# Mutating a minibinder against the chaperone YajL

The target is the chaperone protein YajL from Candidatus Hepatoplasma crinochetorum.

Target sequence: MSKNNNVLIIVANGYEDLEFTASFDILKRWGFNVEVAYLLEDNKNYVTSASGLNVLVKETLQSIIAKLNDFNYLMIPGGDANVSRLDKSEYTSKILEHFVKKNKKVAAICAAPILLANRGYLKEKYAICYPAKKYQSILIANGARIKNLNCKADQECSIVIDGNIMTGLDFRTAIKFADQLVKFFN

Starting binder sequence: MRELGDAFDVDDPQGRADLLQVLQDDEFFDVITNTYGLEISREEFIRIFDASGTAEEFNAALRRQ

Predicted starting complex, target first:
């Protein structure tokens, strides 16, 4: 019955299958209303995962802008191509600004934390990301507090909460991250 | 922008280990020196790091470069 359980997940082509699916499935099982919006690159109504699955999605990043007040929570899965595409879109910037400036909770896993870093939202915050220099250097360059450069998936550092932002290591933590989302979003 | 010693929590053993790893890697070193506007050799940077026991000491030593 709570209207405070509305979660937005944003994706583009190349989203990481486990990170998306674990979060989507577990959030729905725990009673969240989960809406997916995708970065429209053509007139197709589906988004293609990193593994090649085509998933029907009704909302685009553009169309969801008018509905952002309906959502309490934002979750962004990784996938290098997905995050690269999202990072280039002004719609991503508008969505992130809405959630961050309204003090709404945002979760990002794997490569997705760079979306927050590039926009200044991780400045002076503890965070984690996929453990590759490509992504870690972006967090460092944008003033994120490094949790552990060599963090392993079974360690506590693999999920970092700082205020209204939760970041996660990668697909190996996908289920653990999704379980933590249930707590973080409550 | 926060100073480097604070960004890596160099007062903490894990923070020091991470910063040392950053200083010894070419890609990270380039990122750090560009980000913080530092004109310093890797050798001199590591010497300052080794000689500084706190974030405050480390940041002060870097400012003098």
């Amino acid at each position: 019955m709570s209207k405070n359980n509305n979660v937005l997940i944003i994706v583009a082509n190349g989203y990481e299958d486990l990170e998306f699916t674990a979060s989507f499935d577990i959030l729905k099982r725990w009673g969240f209303n989960v809406e997916v919006a995708y970065l429209l690159e053509d007139n197709k109504n589906y988004v293609t995962s990193a593994s090649g699955l085509n998933v029907l999605v009704k909302e685009t990043l553009q169309s969801i802008i008018a509905k952002l007040n309906d959502f309490n929570y934002l979750m962004i899965p990784g996938g290098d191509a997905n995050v690269s595409r999202l990072d280039k879109s002004e719609y991503t910037s508008k969505i992130l600004e809405h959630f961050v400036k309204k003090n709404k909770k945002v979760a990002a896993i794997c490569a997705a934390p760079i979306l927050l870093a590039n926009r200044g939202y991780l400045k002076e915050k503890y965070a984690i990301c996929y453990p590759a220099k490509k992504y870690q250097s972006i967090l460092i360059a944008n003033g994120a507090r490094i949790k552990n450069l060599n963090c392993k998936a079974d360690q506590e550092c693999s999920i970092v909460i700082d205020g209204n932002i939760m970041t996660g290591l990668d697909f190996r933590t996908a289920i653990k991250f999704a379980d933590q989302l249930v707590k973080f979003f409550n | 922008m926060r100073e480097l010693g604070d960004a890596f929590d160099v007062d903490d053993p894990q923070g020091r280990a991470d910063l040392l790893q950053v200083l010894q890697d070419d890609e990270f070193f380039d990122v750090i020196t560009n980000t913080y506007g530092l004109e310093i050799s890797r050798e001199e940077f590591i010497r300052i790091f080794d000689a500084s026991g706190t974030a405050e000491e480390f940041n002060a030593a870097l400012r003098r470069q």

All structures here, and the effect of every mutation, come from computational predictions rather than measurements.

## Helices 2 and 3

What does Q to Y at binder position 14 do?

Prediction: Binding is expected to be far weaker. In helix 2, Q14 rests against target N148. The mutant cannot be placed reliably on the target, so a poor fit of the bulky ring is only a possible cause. The starting design remains the template for the next mutant.

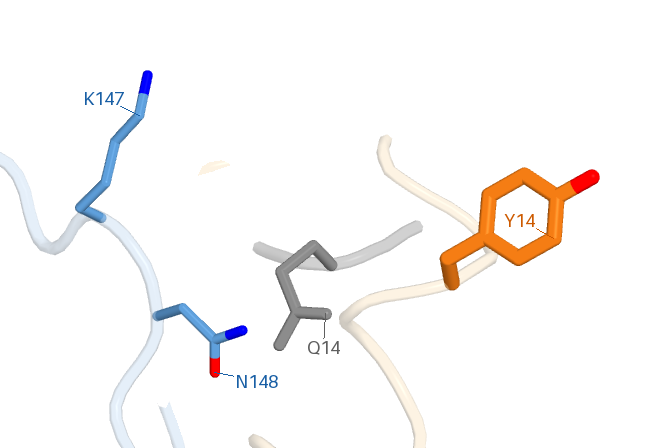
Q to Y at position 14, overlaid on the earlier pose near target K147 and N148, with the old side chain gray, the new one orange and target residues blue. Only one of the repeated predictions is pictured each time, with dashes for its possible hydrogen bonds; the text counts only contacts that most of the models share.

How about F to M at position 28?

Prediction: This mutation is predicted to be beneficial, and the mutant becomes the template. From helix 3, F28 touches target K133, Q136, S137 and I140, whereas methionine keeps only K133. Contacts alone do not explain the gain, though a flexible chain may settle here more easily than a rigid ring.

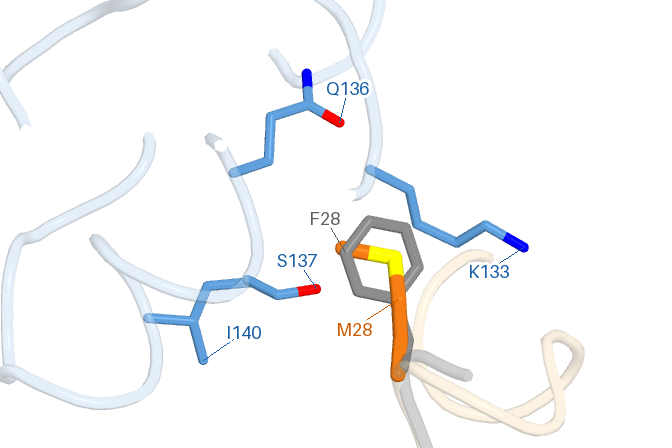
F to M at position 28, with target K133, Q136, S137 and I140.

What if V to Y at position 22 comes with M to S at position 28?

Prediction: The pair is expected to hurt. V22 only grazes target I140 and L149, while tyrosine lies against both and hydrogen bonds to target S137 and K133. Serine trades methionine's packing on K133 for a hydrogen bond. Binder Q14 and D18, however, lose their hydrogen bonds to target N148, which may outweigh the gains. Neither mutation can be blamed alone.

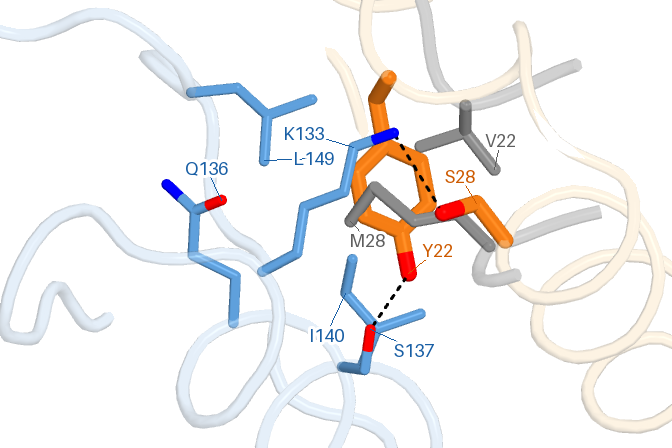
V to Y at position 22 and M to S at position 28, with target K133, S137, I140 and L149.

## The N-terminal segment and helix 3

Does E in place of M at position 1 matter?

Prediction: Predicted binding is reduced by M to E here. Either residue merely brushes target K123 and E124, so local contacts offer no clear explanation. Farther away, binder D18 loses its hydrogen bond to the backbone of target N148.

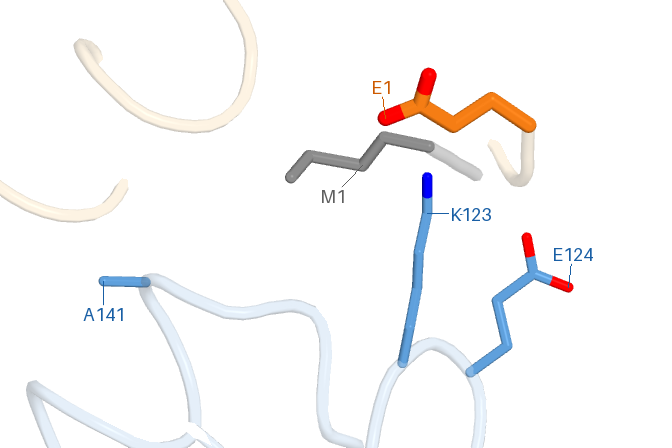
M to E at position 1, with target K123, E124 and A141.

What comes of R to K at position 2 together with M to F at position 28?

Prediction: The combination is predicted to be harmful. Lysine keeps arginine's contacts with target E124 and stops touching target R145, but still holds a positive charge near it. F28 regains its former contacts. Since phenylalanine has already fared worse than methionine here, the reversion plausibly contributes.

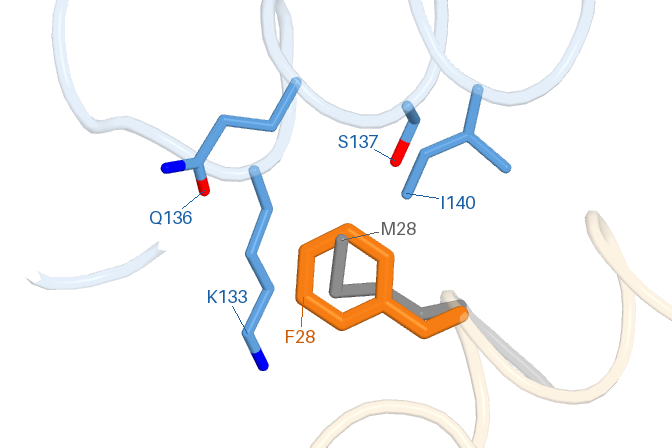
M to F at position 28, with target K133, Q136, S137 and I140.

What about F to D at position 8?

Prediction: It is predicted to be strongly deleterious. F8, in helix 1, lies against target I140, and the mutant has no dependable bound arrangement. A small, charged carboxylate is probably a poor substitute for a ring covering a hydrophobic side chain.

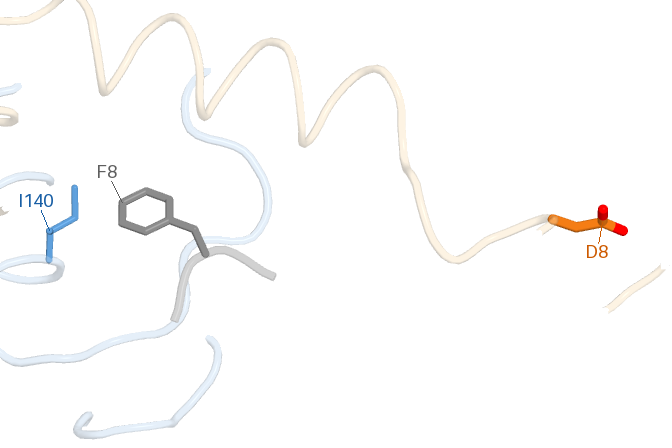
F to D at position 8, overlaid on the earlier pose beside target I140.

How does V to I at position 31 fare?

Prediction: Predicted binding is weaker. Valine touches target A141, while isoleucine meets target S137 instead, as binder M28 now also does. The extra carbon may shift how helix 3 sits on the target helix.

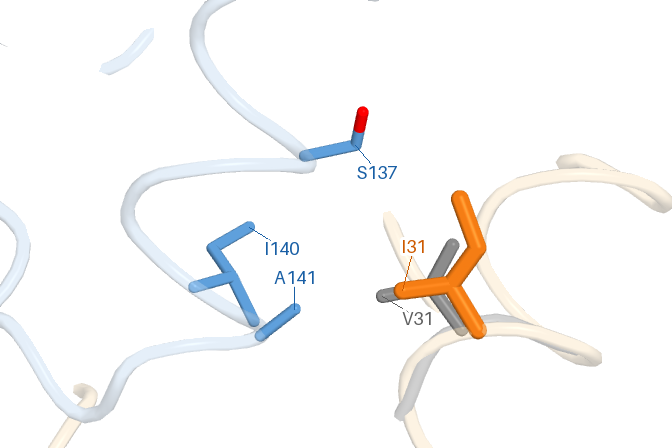
V to I at position 31, with target S137, I140 and A141.

And M to Y at position 28?

Prediction: This is expected to hurt greatly. Tyrosine keeps the contact with target K133, adds target I140 and hydrogen bonds to target Q136, while binder R2 loses touch with target R145. As with phenylalanine, broader contact brings no benefit, suggesting that a ring is awkward here.

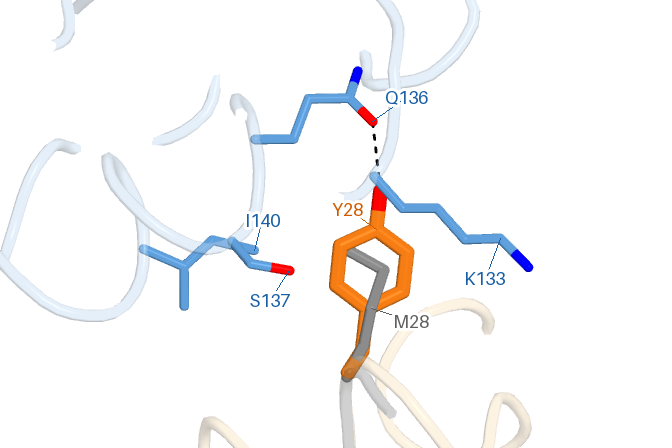
M to Y at position 28, with target K133, Q136, S137 and I140.

What happens with R to I at position 2?

Prediction: Predicted binding is improved, and I2 joins M28 in the template. Isoleucine still lies against target E124 and R145, but without placing a positive charge beside R145. That target arginine gains a salt bridge with binder D9 and a backbone hydrogen bond with binder D6. Removing the repulsion may free it for these partners.

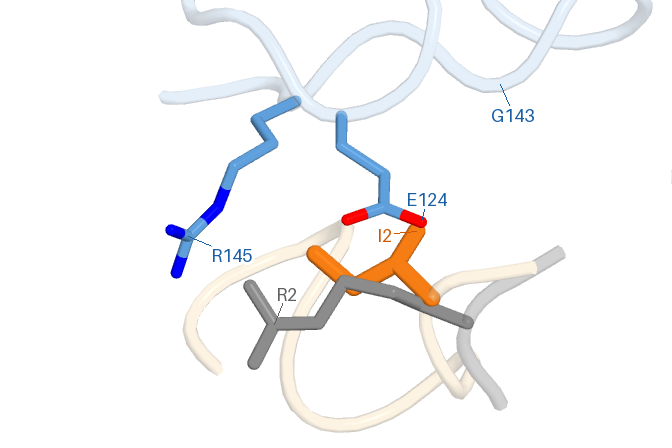
R to I at position 2, with target E124, G143 and R145.

What does M to H at position 28 bring?

Prediction: Predicted binding is sharply reduced. Methionine leans on target K133, but the histidine mutant yields no trustworthy placement from which to read contacts. The result fits the idea that rings, polar or not, suit this site less well.

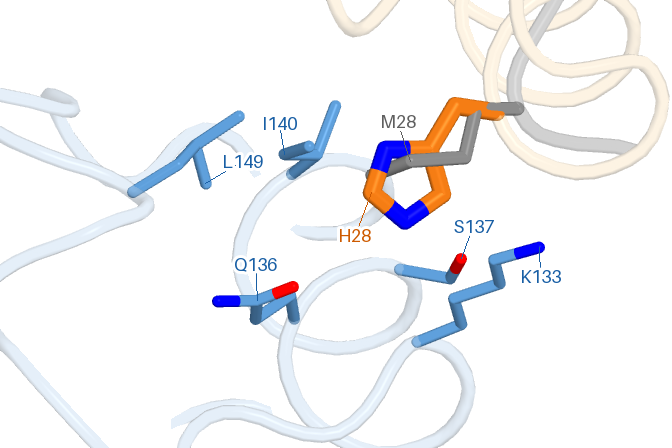
M to H at position 28, with target K133, Q136, S137, I140 and L149.

## Helices 3 and 4

What follows from I to V at position 32 plus F to I at position 45?

Prediction: Together they are expected to help, and both enter the template. Neither original residue touches the target consistently. V32 now meets target I140, while I45, in helix 4, still makes no steady contact. Binder A7 and F8 lose contacts with target I146. Repacking within the binder may seat helix 3 better, but the two mutations cannot be separated.

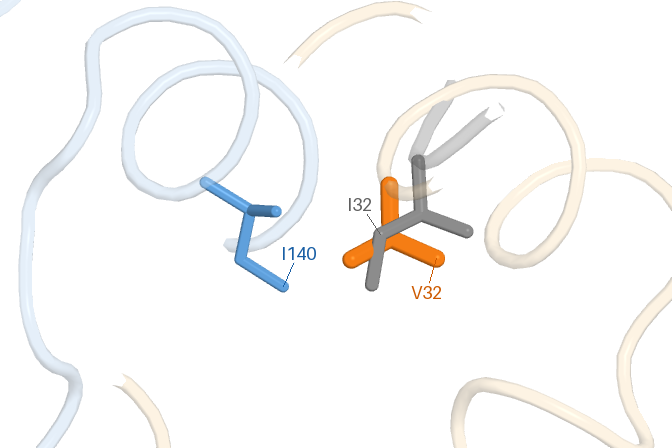
I to V at position 32, with target I140.

## Along the target's loops

What is the effect of D to L at position 9?

Prediction: The mutation is predicted to be very harmful. D9, in a binder loop, hydrogen bonds to target Y126 and forms a salt bridge with target R145. Leucine still touches Y126 but can make neither polar interaction, which likely explains the loss.

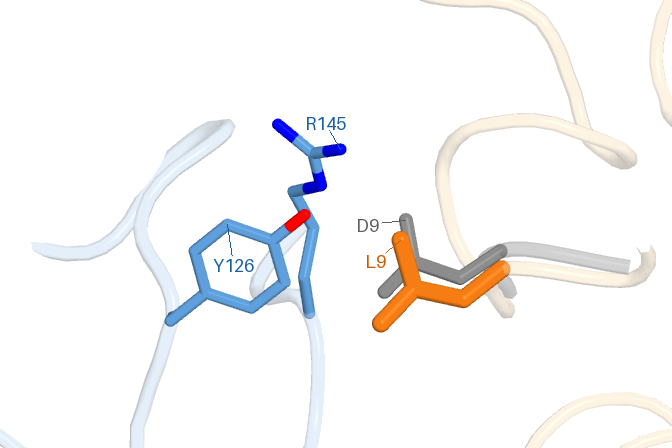
D to L at position 9, with target Y126 and R145.

How do I to Y at position 2 and D to L at position 18 fare together?

Prediction: Predicted binding is weaker. Tyrosine keeps touching target E124 and R145 and hydrogen bonds to the target backbone at G143 and A144. Leucine meets target I146, K147 and L149 but gives up aspartate's hydrogen bond to the L149 backbone. Binder Q14 also parts from target N148, and binder V32 from target I140. These losses may outweigh the additions, though each mutation's share is unknown.

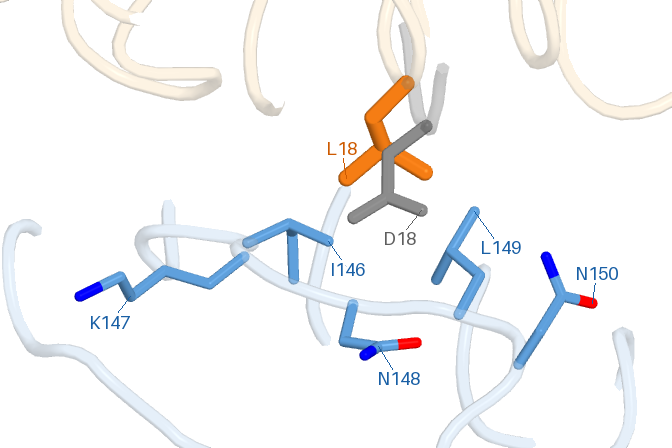
D to L at position 18, with target I146, K147, N148, L149 and N150.

What if Q to A at position 14 is paired with M to A at position 28?

Prediction: This pair is predicted to be highly deleterious. In the template, Q14 hydrogen bonds to target N148 and M28 touches target K133. With both shortened, no convincing complex emerges. Alanine is presumably too short for those contacts, but either mutation could dominate.

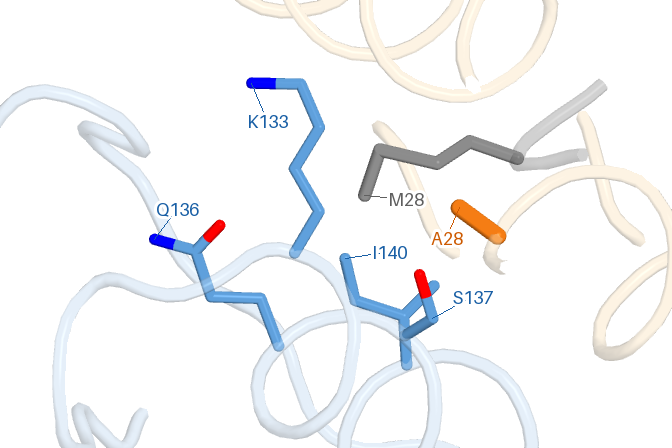
M to A at position 28, with target K133, Q136, S137 and I140.

What does Y to V at position 36 do?

Prediction: Predicted binding is far weaker. Y36, in helix 3, only skims target G143, and valine makes no lasting contact. Yet binder I2 leaves target E124 and R145 for target N142 and G143. The tyrosine may therefore act indirectly, holding the binder's N-terminal segment in position.

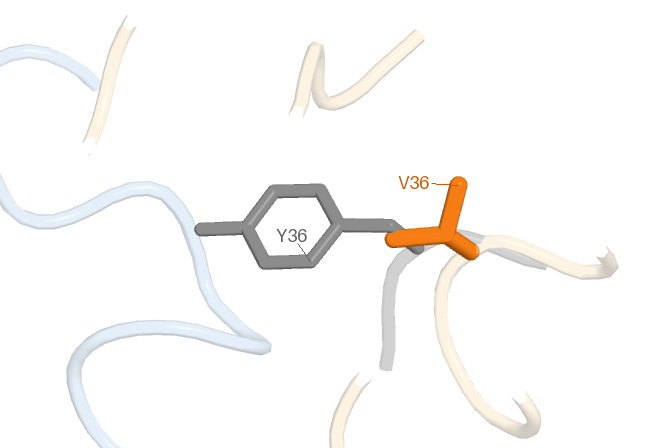
Y to V at position 36, with the old binder overlaid on the new pose.

## The whole interface

The best design carries R to I at position 2, F to M at position 28, I to V at position 32 and F to I at position 45. Its predicted binding is far stronger than the starting design's, and its interface is modelled with confidence.

Final binder sequence: MIELGDAFDVDDPQGRADLLQVLQDDEMFDVVTNTYGLEISREEIIRIFDASGTAEEFNAALRRQ

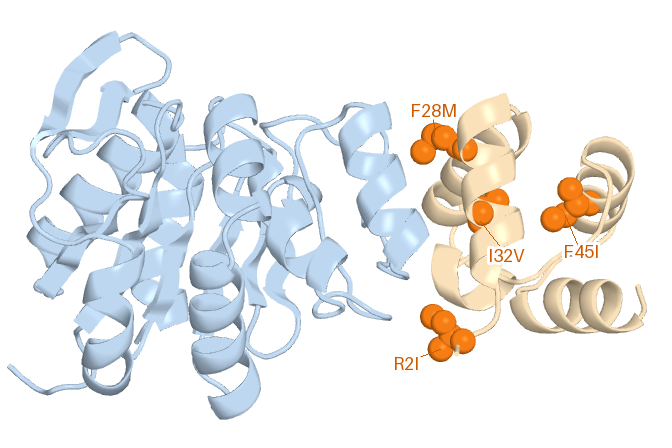
The final complex, with the target pale blue, the binder pale orange and the side chains that differ from the start as orange spheres.

What does this target want from a binder?

Along the target's loops, the predictions favor polar partners: binder D9 for target Y126 and R145, and binder Q14, D18 and Q21 for target N148, L149 and N150. At binder position 2, beside target R145, they prefer uncharged isoleucine to arginine.

Along the target's helix, they favor covering I140 and A141 with binder F8, V31, V32 and T35, although V32 is supported only in combination with I45. Target K133 pairs with acidic binder D25 and E27 and rests against flexible M28. Binder Y36 appears worth keeping despite its slight contact.

The predictions disfavor rings at position 28, tyrosine at 14, isoleucine at 31, acidic residues at 1 or 8, and loss of the carboxylate at 9. Extra contacts alone are a poor guide to stronger predicted binding, especially when existing hydrogen bonds are given up for them.